Client: My target is an Arcobacteraceae protein containing an RNA polymerase sigma factor 70 region 4 type 2 domain: MNFTNSIQKHITKLVGTLKSEEELQEVLKRKFTRKEYKTFIAFEEGKSIDEIKSIVRDDEETIQKHYQTAIKKLNQELFKRELIALSFE

My starting antibody Fv is: VH: QVQLVQSGAEVKKPGASVKVSCKGSGYLFYIENIHWVRQAPGQRLEWIGEILVILRTAKYNQKFKGRVTLTVDISASTAYMELSSLRSEDTAVYYCARAPHFTSTYGELGIWGQGTLVTVSS VL: DVVMTQSPLSLPVTPGEPASISCRSSQSLLNSNGKTYLNWYLQKPGQSPQLLIYGVSNRASGVPDRFSGSGSGTDFTLKISRVEAEDVGVYYCMQAGQLPSTFGQGTKVEIK

The two are predicted to dock like this:
Amino acid sequence: MNFTNSIQKHITKLVGTLKSEEELQEVLKRKFTRKEYKTFIAFEEGKSIDEIKSIVRDDEETIQKHYQTAIKKLNQELFKRELIALSFE
Amino acid sequence: QVQLVQSGAEVKKPGASVKVSCKGSGYLFYIENIHWVRQAPGQRLEWIGEILVILRTAKYNQKFKGRVTLTVDISASTAYMELSSLRSEDTAVYYCARAPHFTSTYGELGIWGQGTLVTVSS
Amino acid sequence: DVVMTQSPLSLPVTPGEPASISCRSSQSLLNSNGKTYLNWYLQKPGQSPQLLIYGVSNRASGVPDRFSGSGSGTDFTLKISRVEAEDVGVYYCMQAGQLPSTFGQGTKVEIK
């Protein structure tokens, strides 16, 4: 899983530099619900809808809502602030 | 600014097909589903179906089953509604629509295309 | 299909006066998740529908507070406390709790 690439492709406007891979994963685990996190990871890893249904134990519509909600969260301004590395001079 | 912009008016003969396009802009197209709603002259609004854009799968009003196909081209940010075996009673304005906000949970439709008049006449 | 029935179908009003529109569903719109899937739209002449009220009583963004919704179960009401000239058009209730989503016949509000 490349968290940087997966996060960047879903954000409409991003100002600044993303945190490290480990820090990005930690932010997602903290800010997403457990089902949102599992769903996001599974979609980004290219798993089939049937595999995701087995992993998350929800139907297709609910899985879509989990993924949509995760992407919507990534585009909230307060959420994006958590993703950006602090630069200091 | 979030917009849905539809293809232009069409005149068709009975038995033909029509394909209406709906282009989204100002947002990530796959983040919201697209609904299709029609309105015949002087009649109520009628829900045709919904395409689940991420999954590229559709849910249809049974009234139209077998005649309507909803598709999406995510790379073009465009949804399509194709209606086949047209009859005079299919003459209507066809709308695409989506939820107004990411927090919408009541099936409400807050952003609408401008509508596409499809006229079916011999 | 859930049948949505509006009353009245035509509502001539004098500016400044209140207006009330009834919407009745053929079955309860209260879902097992505790939500009631009843929304209201206004279609002004020559325009696409616009969302007014969602979930019975919540005003959509930018909708003036003279619009209010109420009701439960199968009976719902849209009220306009003081009608303005810009409020003319056809008002529709919609249920979105069961497929297919269905609309009422519309109530045409016009200035007399």

Where do they meet?

Consultant: At a mostly helical site. Numbering each chain sequentially, CDR-H1 meets target His10, Thr12, Gln64, Gln68, Ile71 and Lys72. CDR-H2 covers target Phe43, Ile49 and the helix face from Glu60 to Gln68, while CDR-H3 reaches target Lys72 and Gln76. Every structure and outcome here is a computed prediction, not a laboratory measurement.

Client: VH Leu28 rests on target His10 and Thr12, while VH Tyr30 hydrogen-bonds to His10 and lies against it and Ile71. Is the effect of Leu28→Val with Tyr30→Val on affinity positive, negative, or null?

Consultant: Negative, by prediction, so the start remains the running best. No reliable binding arrangement emerges. The valines may be too short for those contacts, but their effects can't be separated.

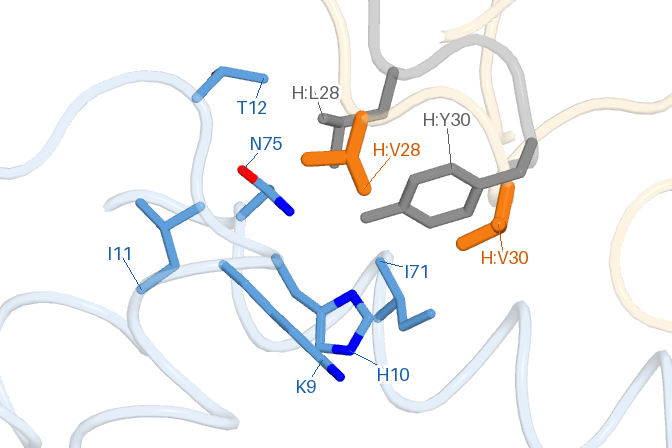
VH Leu28→Val and Tyr30→Val near target His10, Thr12 and Ile71, with old side chains gray, new ones orange and target residues blue. These views use one predicted model apiece and draw its polar contacts as dashes; the description keeps to bonds found in a majority of the models.

Client: VH His101, in CDR-H3, has no stable contact with the target. Does His101→Ser confer improved recognition?

Consultant: Yes, predicted recognition improves greatly, making this the running best. The serine has no stable contact either. VH Ile54 gains a backbone hydrogen bond to target Gln64, while VH Leu52 stops touching that residue. The benefit may be indirect, with a smaller side chain letting the loops settle differently.

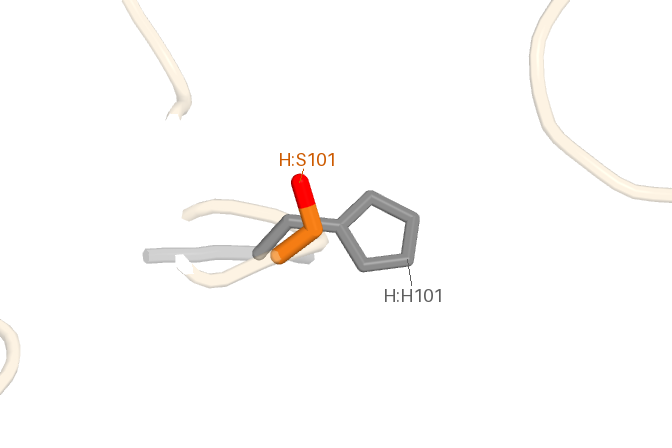
VH His101→Ser, with no target residue near enough to draw.

Client: VH Ile31 lies against target Ile71 and Lys72. Besides its backbone bond, VH Ile54 touches target Gln64, Tyr67 and Gln68. Would Ile31→Asn with Ile54→Trp hurt the binder's grip?

Consultant: Yes, predicted binding weakens sharply, and neither mutation is kept. The antibody can't be placed with confidence. Tryptophan may crowd the helix, or asparagine may give up useful nonpolar contact.

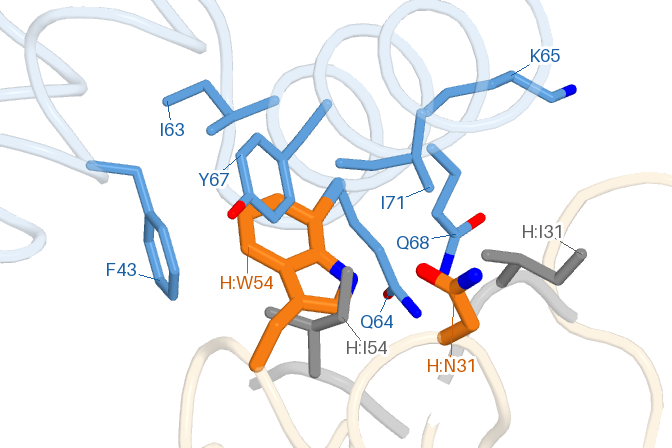
VH Ile31→Asn and Ile54→Trp near target Phe43, Gln64, Tyr67, Gln68 and Ile71.

Client: In CDR-H3, VH Ala99 has no lasting target contact, and VH Phe102 leans on target Lys72. Does Ala99→Pro with Phe102→Gln favour binding or disfavour it?

Consultant: The prediction favours it, and both join the running best. Neither new residue touches the target consistently, so contacts don't explain the gain. Proline might stiffen the loop, but neither mutation can take the credit alone.

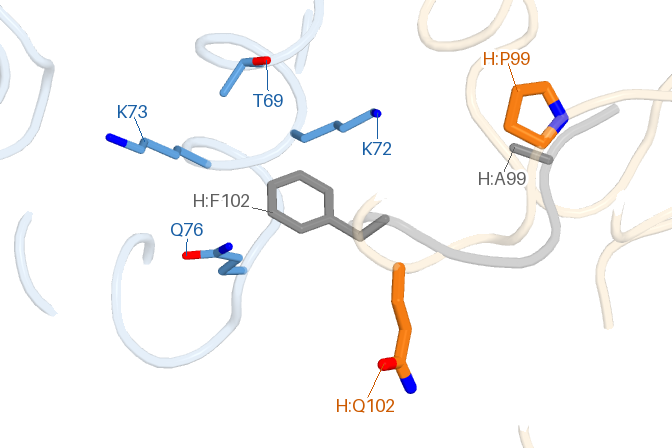
VH Ala99→Pro and Phe102→Gln with target Thr69, Lys72, Lys73 and Gln76.

Client: In CDR-H2, VH Glu50 sits near the like charge of target Glu61, which VH Leu52 touches. Is Glu50→Leu with Leu52→Tyr favourable or unfavourable for binding?

Consultant: Strongly unfavourable as modelled, so the running best stands. VH Leu50 makes no regular contact, while VH Tyr52 hydrogen-bonds to target Glu61 and touches it and Gln64. VH Ile31 gains a backbone bond to target Gln68 and VH Gln102 meets target Lys72, but VH Ile54 loses its backbone bond to target Gln64. Perhaps the loop shifts at a cost that outweighs the new contacts and the relief of repulsion.

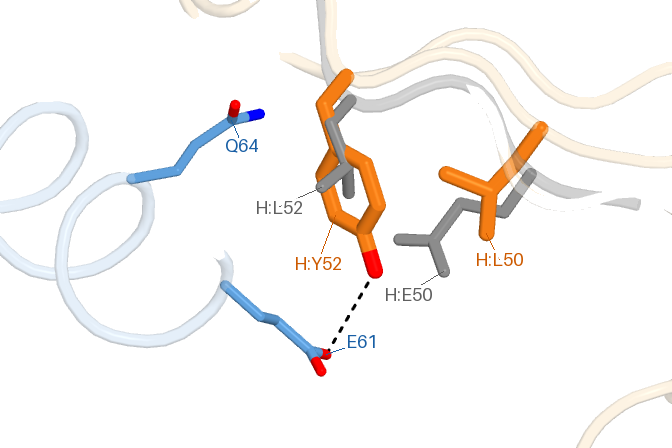
VH Glu50→Leu and Leu52→Tyr near target Glu61 and Gln64.

Client: VH Leu28 touches target His10 and Thr12, and VH Ser104 in CDR-H3 grazes target Lys65. What is the effect of Leu28→Gln with Ser104→Trp on affinity?

Consultant: Negative in the prediction, so both are dropped. VH Gln28 hydrogen-bonds to target Asn75 and the His10 backbone and still touches Thr12, while VH Trp104 lies against target Lys65. The added contacts don't account for the decline, though polar groups must shed water to bond and may gain little overall.

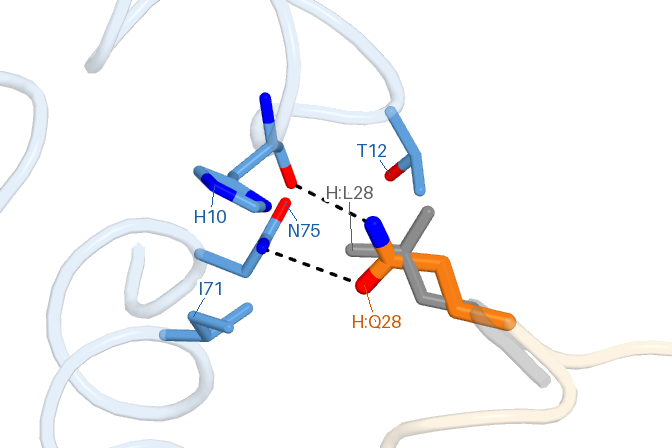
VH Leu28→Gln near target His10, Thr12, Ile71 and Asn75.

Client: VH Tyr30 engages target His10 and Ile71, with a backbone bond to Gln68. VH Glu32 forms a salt bridge with target Lys72. Does Tyr30→Leu with Glu32→Ile improve recognition?

Consultant: No, predicted recognition is much worse, and the running best stays. The antibody docks differently, with VH Leu30 against target Gln64 and VH Ile32 lacking a steady partner. Losing both the tyrosine and the negative charge probably removes interactions that orient CDR-H1.

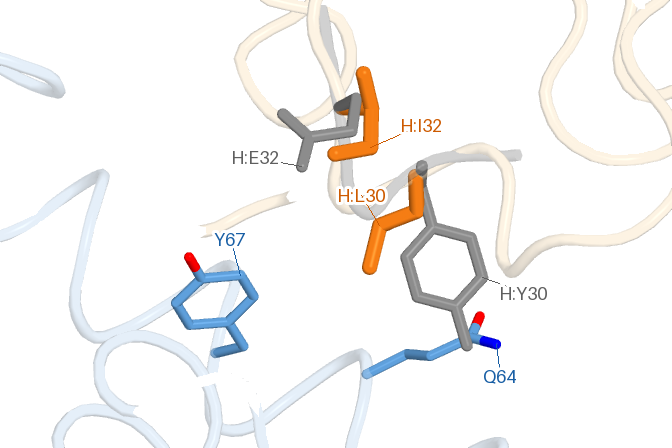
VH Tyr30→Leu and Glu32→Ile, with the designs superimposed, near target Gln64 and Tyr67.

Client: VH Leu28 still rests on target His10 and Thr12, and VH Val53 in CDR-H2 only brushes target Gln64. Would Leu28→Asp with Val53→Tyr hurt the grip?

Consultant: Yes, it is expected to weaken greatly, so this candidate is set aside. There is no trustworthy bound structure. A charge replacing leucine could be costly, as could a bulky ring in CDR-H2.

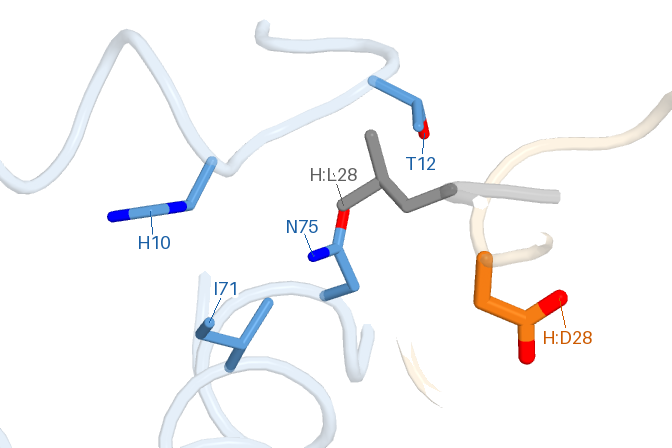
VH Leu28→Asp, overlaid on the earlier design's pose, near target His10, Thr12, Ile71 and Asn75.

Client: VH Ile31 contacts target Ile71 and Lys72, while VH Ser104 just reaches target Lys65. Does Ile31→Thr with Ser104→Glu favour binding or disfavour it?

Consultant: It favours predicted binding, and this becomes the running best. VH Thr31, branched like isoleucine, keeps both contacts. VH Glu104 has no persistent partner. Longer-range attraction to the target's lysines is possible, but the contacts don't reveal which mutation helps.

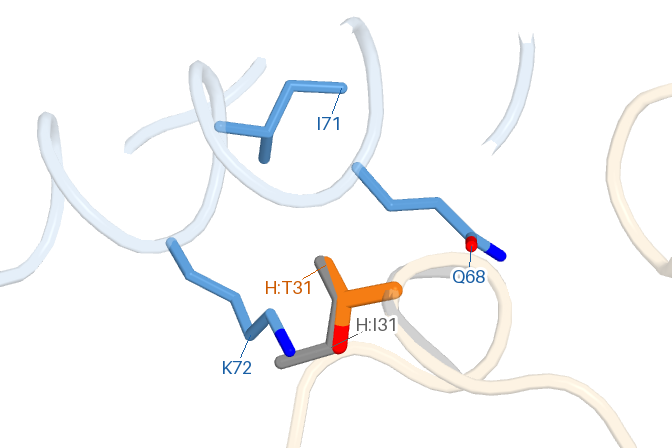
VH Ile31→Thr near target Gln68, Ile71 and Lys72.

Client: VH Asn33 hydrogen-bonds to target Gln64 and Gln68. Tell me whether Asn33→Gln is favourable or unfavourable.

Consultant: Highly unfavourable in the prediction, so asparagine stays. No dependable docking results. Glutamine offers the same amide one carbon farther out, which suggests those bonds need asparagine's exact reach.

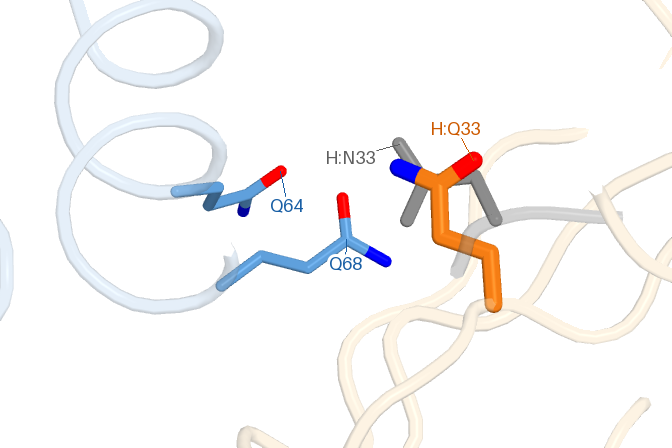
VH Asn33→Gln near target Gln64 and Gln68.

Client: VH Leu55 nestles among target Phe43, Ile49, Glu60 and Gln64, with a backbone bond to Gln64. VH Thr105 in CDR-H3 skims target Lys65. Is the effect of Leu55→Phe with Thr105→Ile positive, negative, or null?

Consultant: Strongly negative, as computed, and neither is kept. VH Phe55 retains those contacts and adds target Ile63, VH Ile54 now touches target Phe43, and VH Ile105 has no stable contact. The contacts alone don't explain the loss.

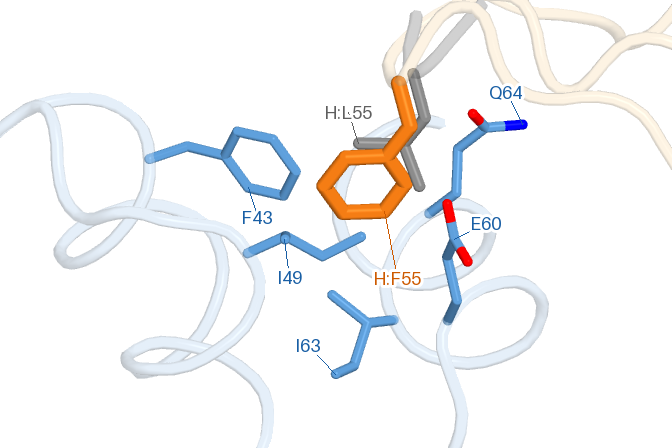
VH Leu55→Phe among target Phe43, Ile49, Glu60, Ile63 and Gln64.

Client: Does VH Leu55→Phe alone, in that same patch, confer improved recognition?

Consultant: No, predicted recognition worsens, so leucine stays. The same extra contacts with target Ile63 and Phe43 appear, but a rigid ring may fit the patch less well. The pair's larger loss suggests that VH Thr105→Ile adds a cost, at least alongside phenylalanine.

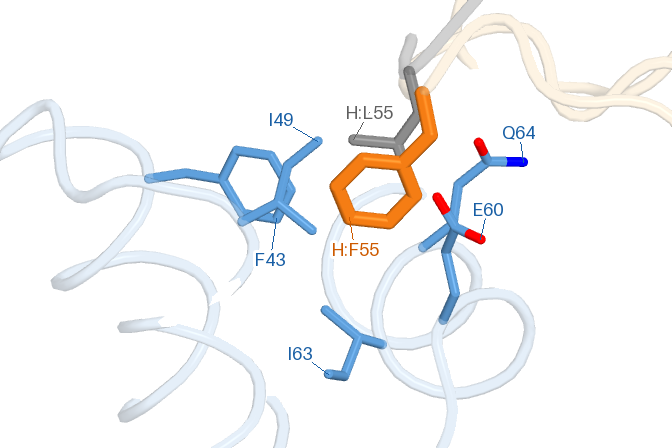
VH Leu55→Phe near target Phe43, Ile49, Glu60, Ile63 and Gln64.

Client: VH Glu32 lies along target Lys72 and pairs with its charge, and VH Ile54 contacts target Gln64, Tyr67 and Gln68. Would Glu32→Asp with Ile54→Gln hurt the grip?

Consultant: Yes, modelled binding is far weaker, leaving the running best unchanged. VH Asp32 keeps the salt bridge but loses the packing. VH Gln54 touches target Gln64 and Tyr67 but loses Gln68 and the backbone bond to Gln64, while VH Leu28 picks up target His10. Either mutation could be responsible.

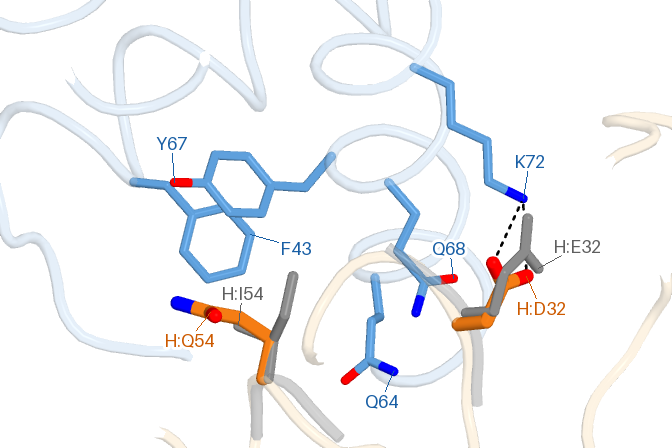
VH Glu32→Asp and Ile54→Gln near target Phe43, Gln64, Tyr67, Gln68 and Lys72.

Client: At that same salt bridge to target Lys72, does VH Glu32→Leu favour binding or disfavour it?

Consultant: The prediction heavily disfavours it, so glutamate stays. The antibody's placement becomes uncertain. Leucine could rest against lysine's carbon chain but can't pair with its charge, so the salt bridge probably matters.

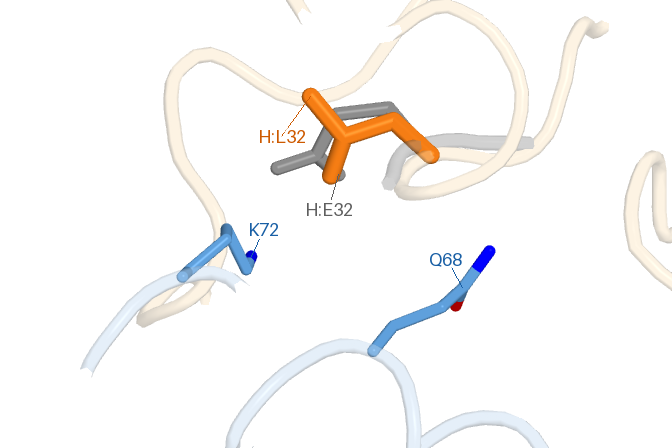
VH Glu32→Leu, overlaid on the earlier design's pose, near target Gln68 and Lys72.

Client: And where VH Ile54 meets target Gln64, Tyr67 and Gln68, is Ile54→Gln alone favourable or unfavourable?

Consultant: Very unfavourable by prediction, and it isn't kept. VH Gln54 retains the backbone bond and touches target Gln64 and Tyr67, but again misses Gln68. Isoleucine's branched, nonpolar shape seems to suit this helix face. Since this mutation suffices for a large loss, the effect of VH Glu32→Asp remains unknown.

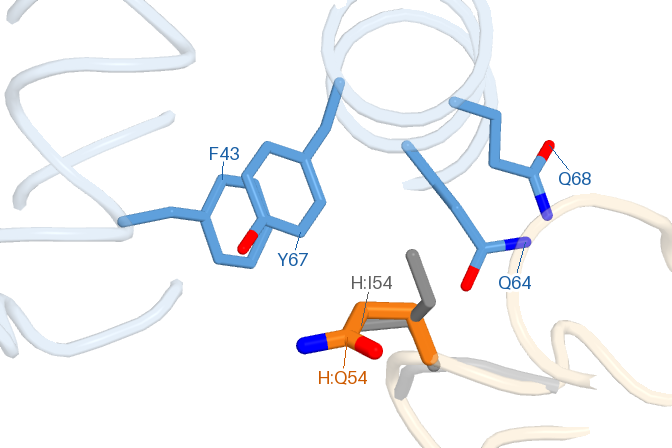
VH Ile54→Gln near target Phe43, Gln64, Tyr67 and Gln68.

Client: Which candidate is best overall?

Consultant: The one carrying VH Ile31→Thr, Ala99→Pro, His101→Ser, Phe102→Gln and Ser104→Glu. It ranks far above the start and has a confidently predicted interface: VH: QVQLVQSGAEVKKPGASVKVSCKGSGYLFYTENIHWVRQAPGQRLEWIGEILVILRTAKYNQKFKGRVTLTVDISASTAYMELSSLRSEDTAVYYCARPPSQTETYGELGIWGQGTLVTVSS VL: DVVMTQSPLSLPVTPGEPASISCRSSQSLLNSNGKTYLNWYLQKPGQSPQLLIYGVSNRASGVPDRFSGSGSGTDFTLKISRVEAEDVGVYYCMQAGQLPSTFGQGTKVEIK

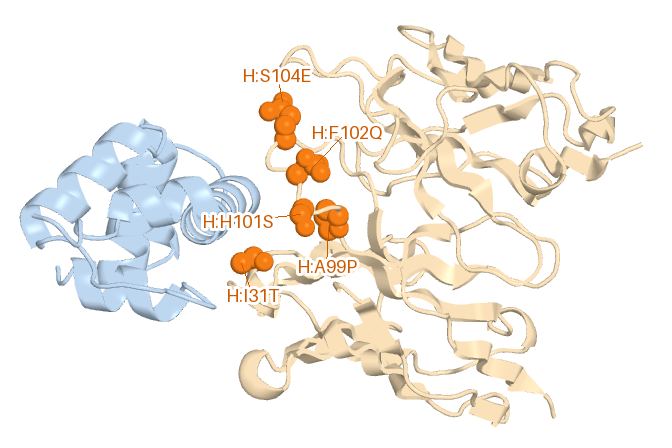
The whole final complex, with the target pale blue, the binder pale orange and side chains that differ from the start as orange spheres.

Client: What does this target want from a binder?

Consultant: The predictions favour an interface carried by CDR-H1 and CDR-H2, with no steady VL contact. In CDR-H1, that means VH Leu28 on target Thr12, the hydrogen-bonding ring of VH Tyr30 at target His10, and a branched VH Thr31 or Ile31 against target Ile71 and Lys72. Acidic VH Glu32 pairs with target Lys72, and the short amide of VH Asn33 bridges target Gln64 and Gln68.

In CDR-H2, they favour medium-sized aliphatic side chains: VH Leu52 by target Glu61, VH Ile54 across target Gln64, Tyr67 and Gln68, and VH Leu55 against target Phe43 and Ile49. CDR-H3 seems to help indirectly, most clearly through VH Ser101.

Evidence for VH 28, 30, 31 and 52 comes only from paired mutations, so it is less firm. The clearest things to avoid are a nonpolar replacement at VH 32, a longer amide at VH 33, polar glutamine at VH 54 and a phenyl ring at VH 55. Extra contacts alone are no sign of stronger predicted binding.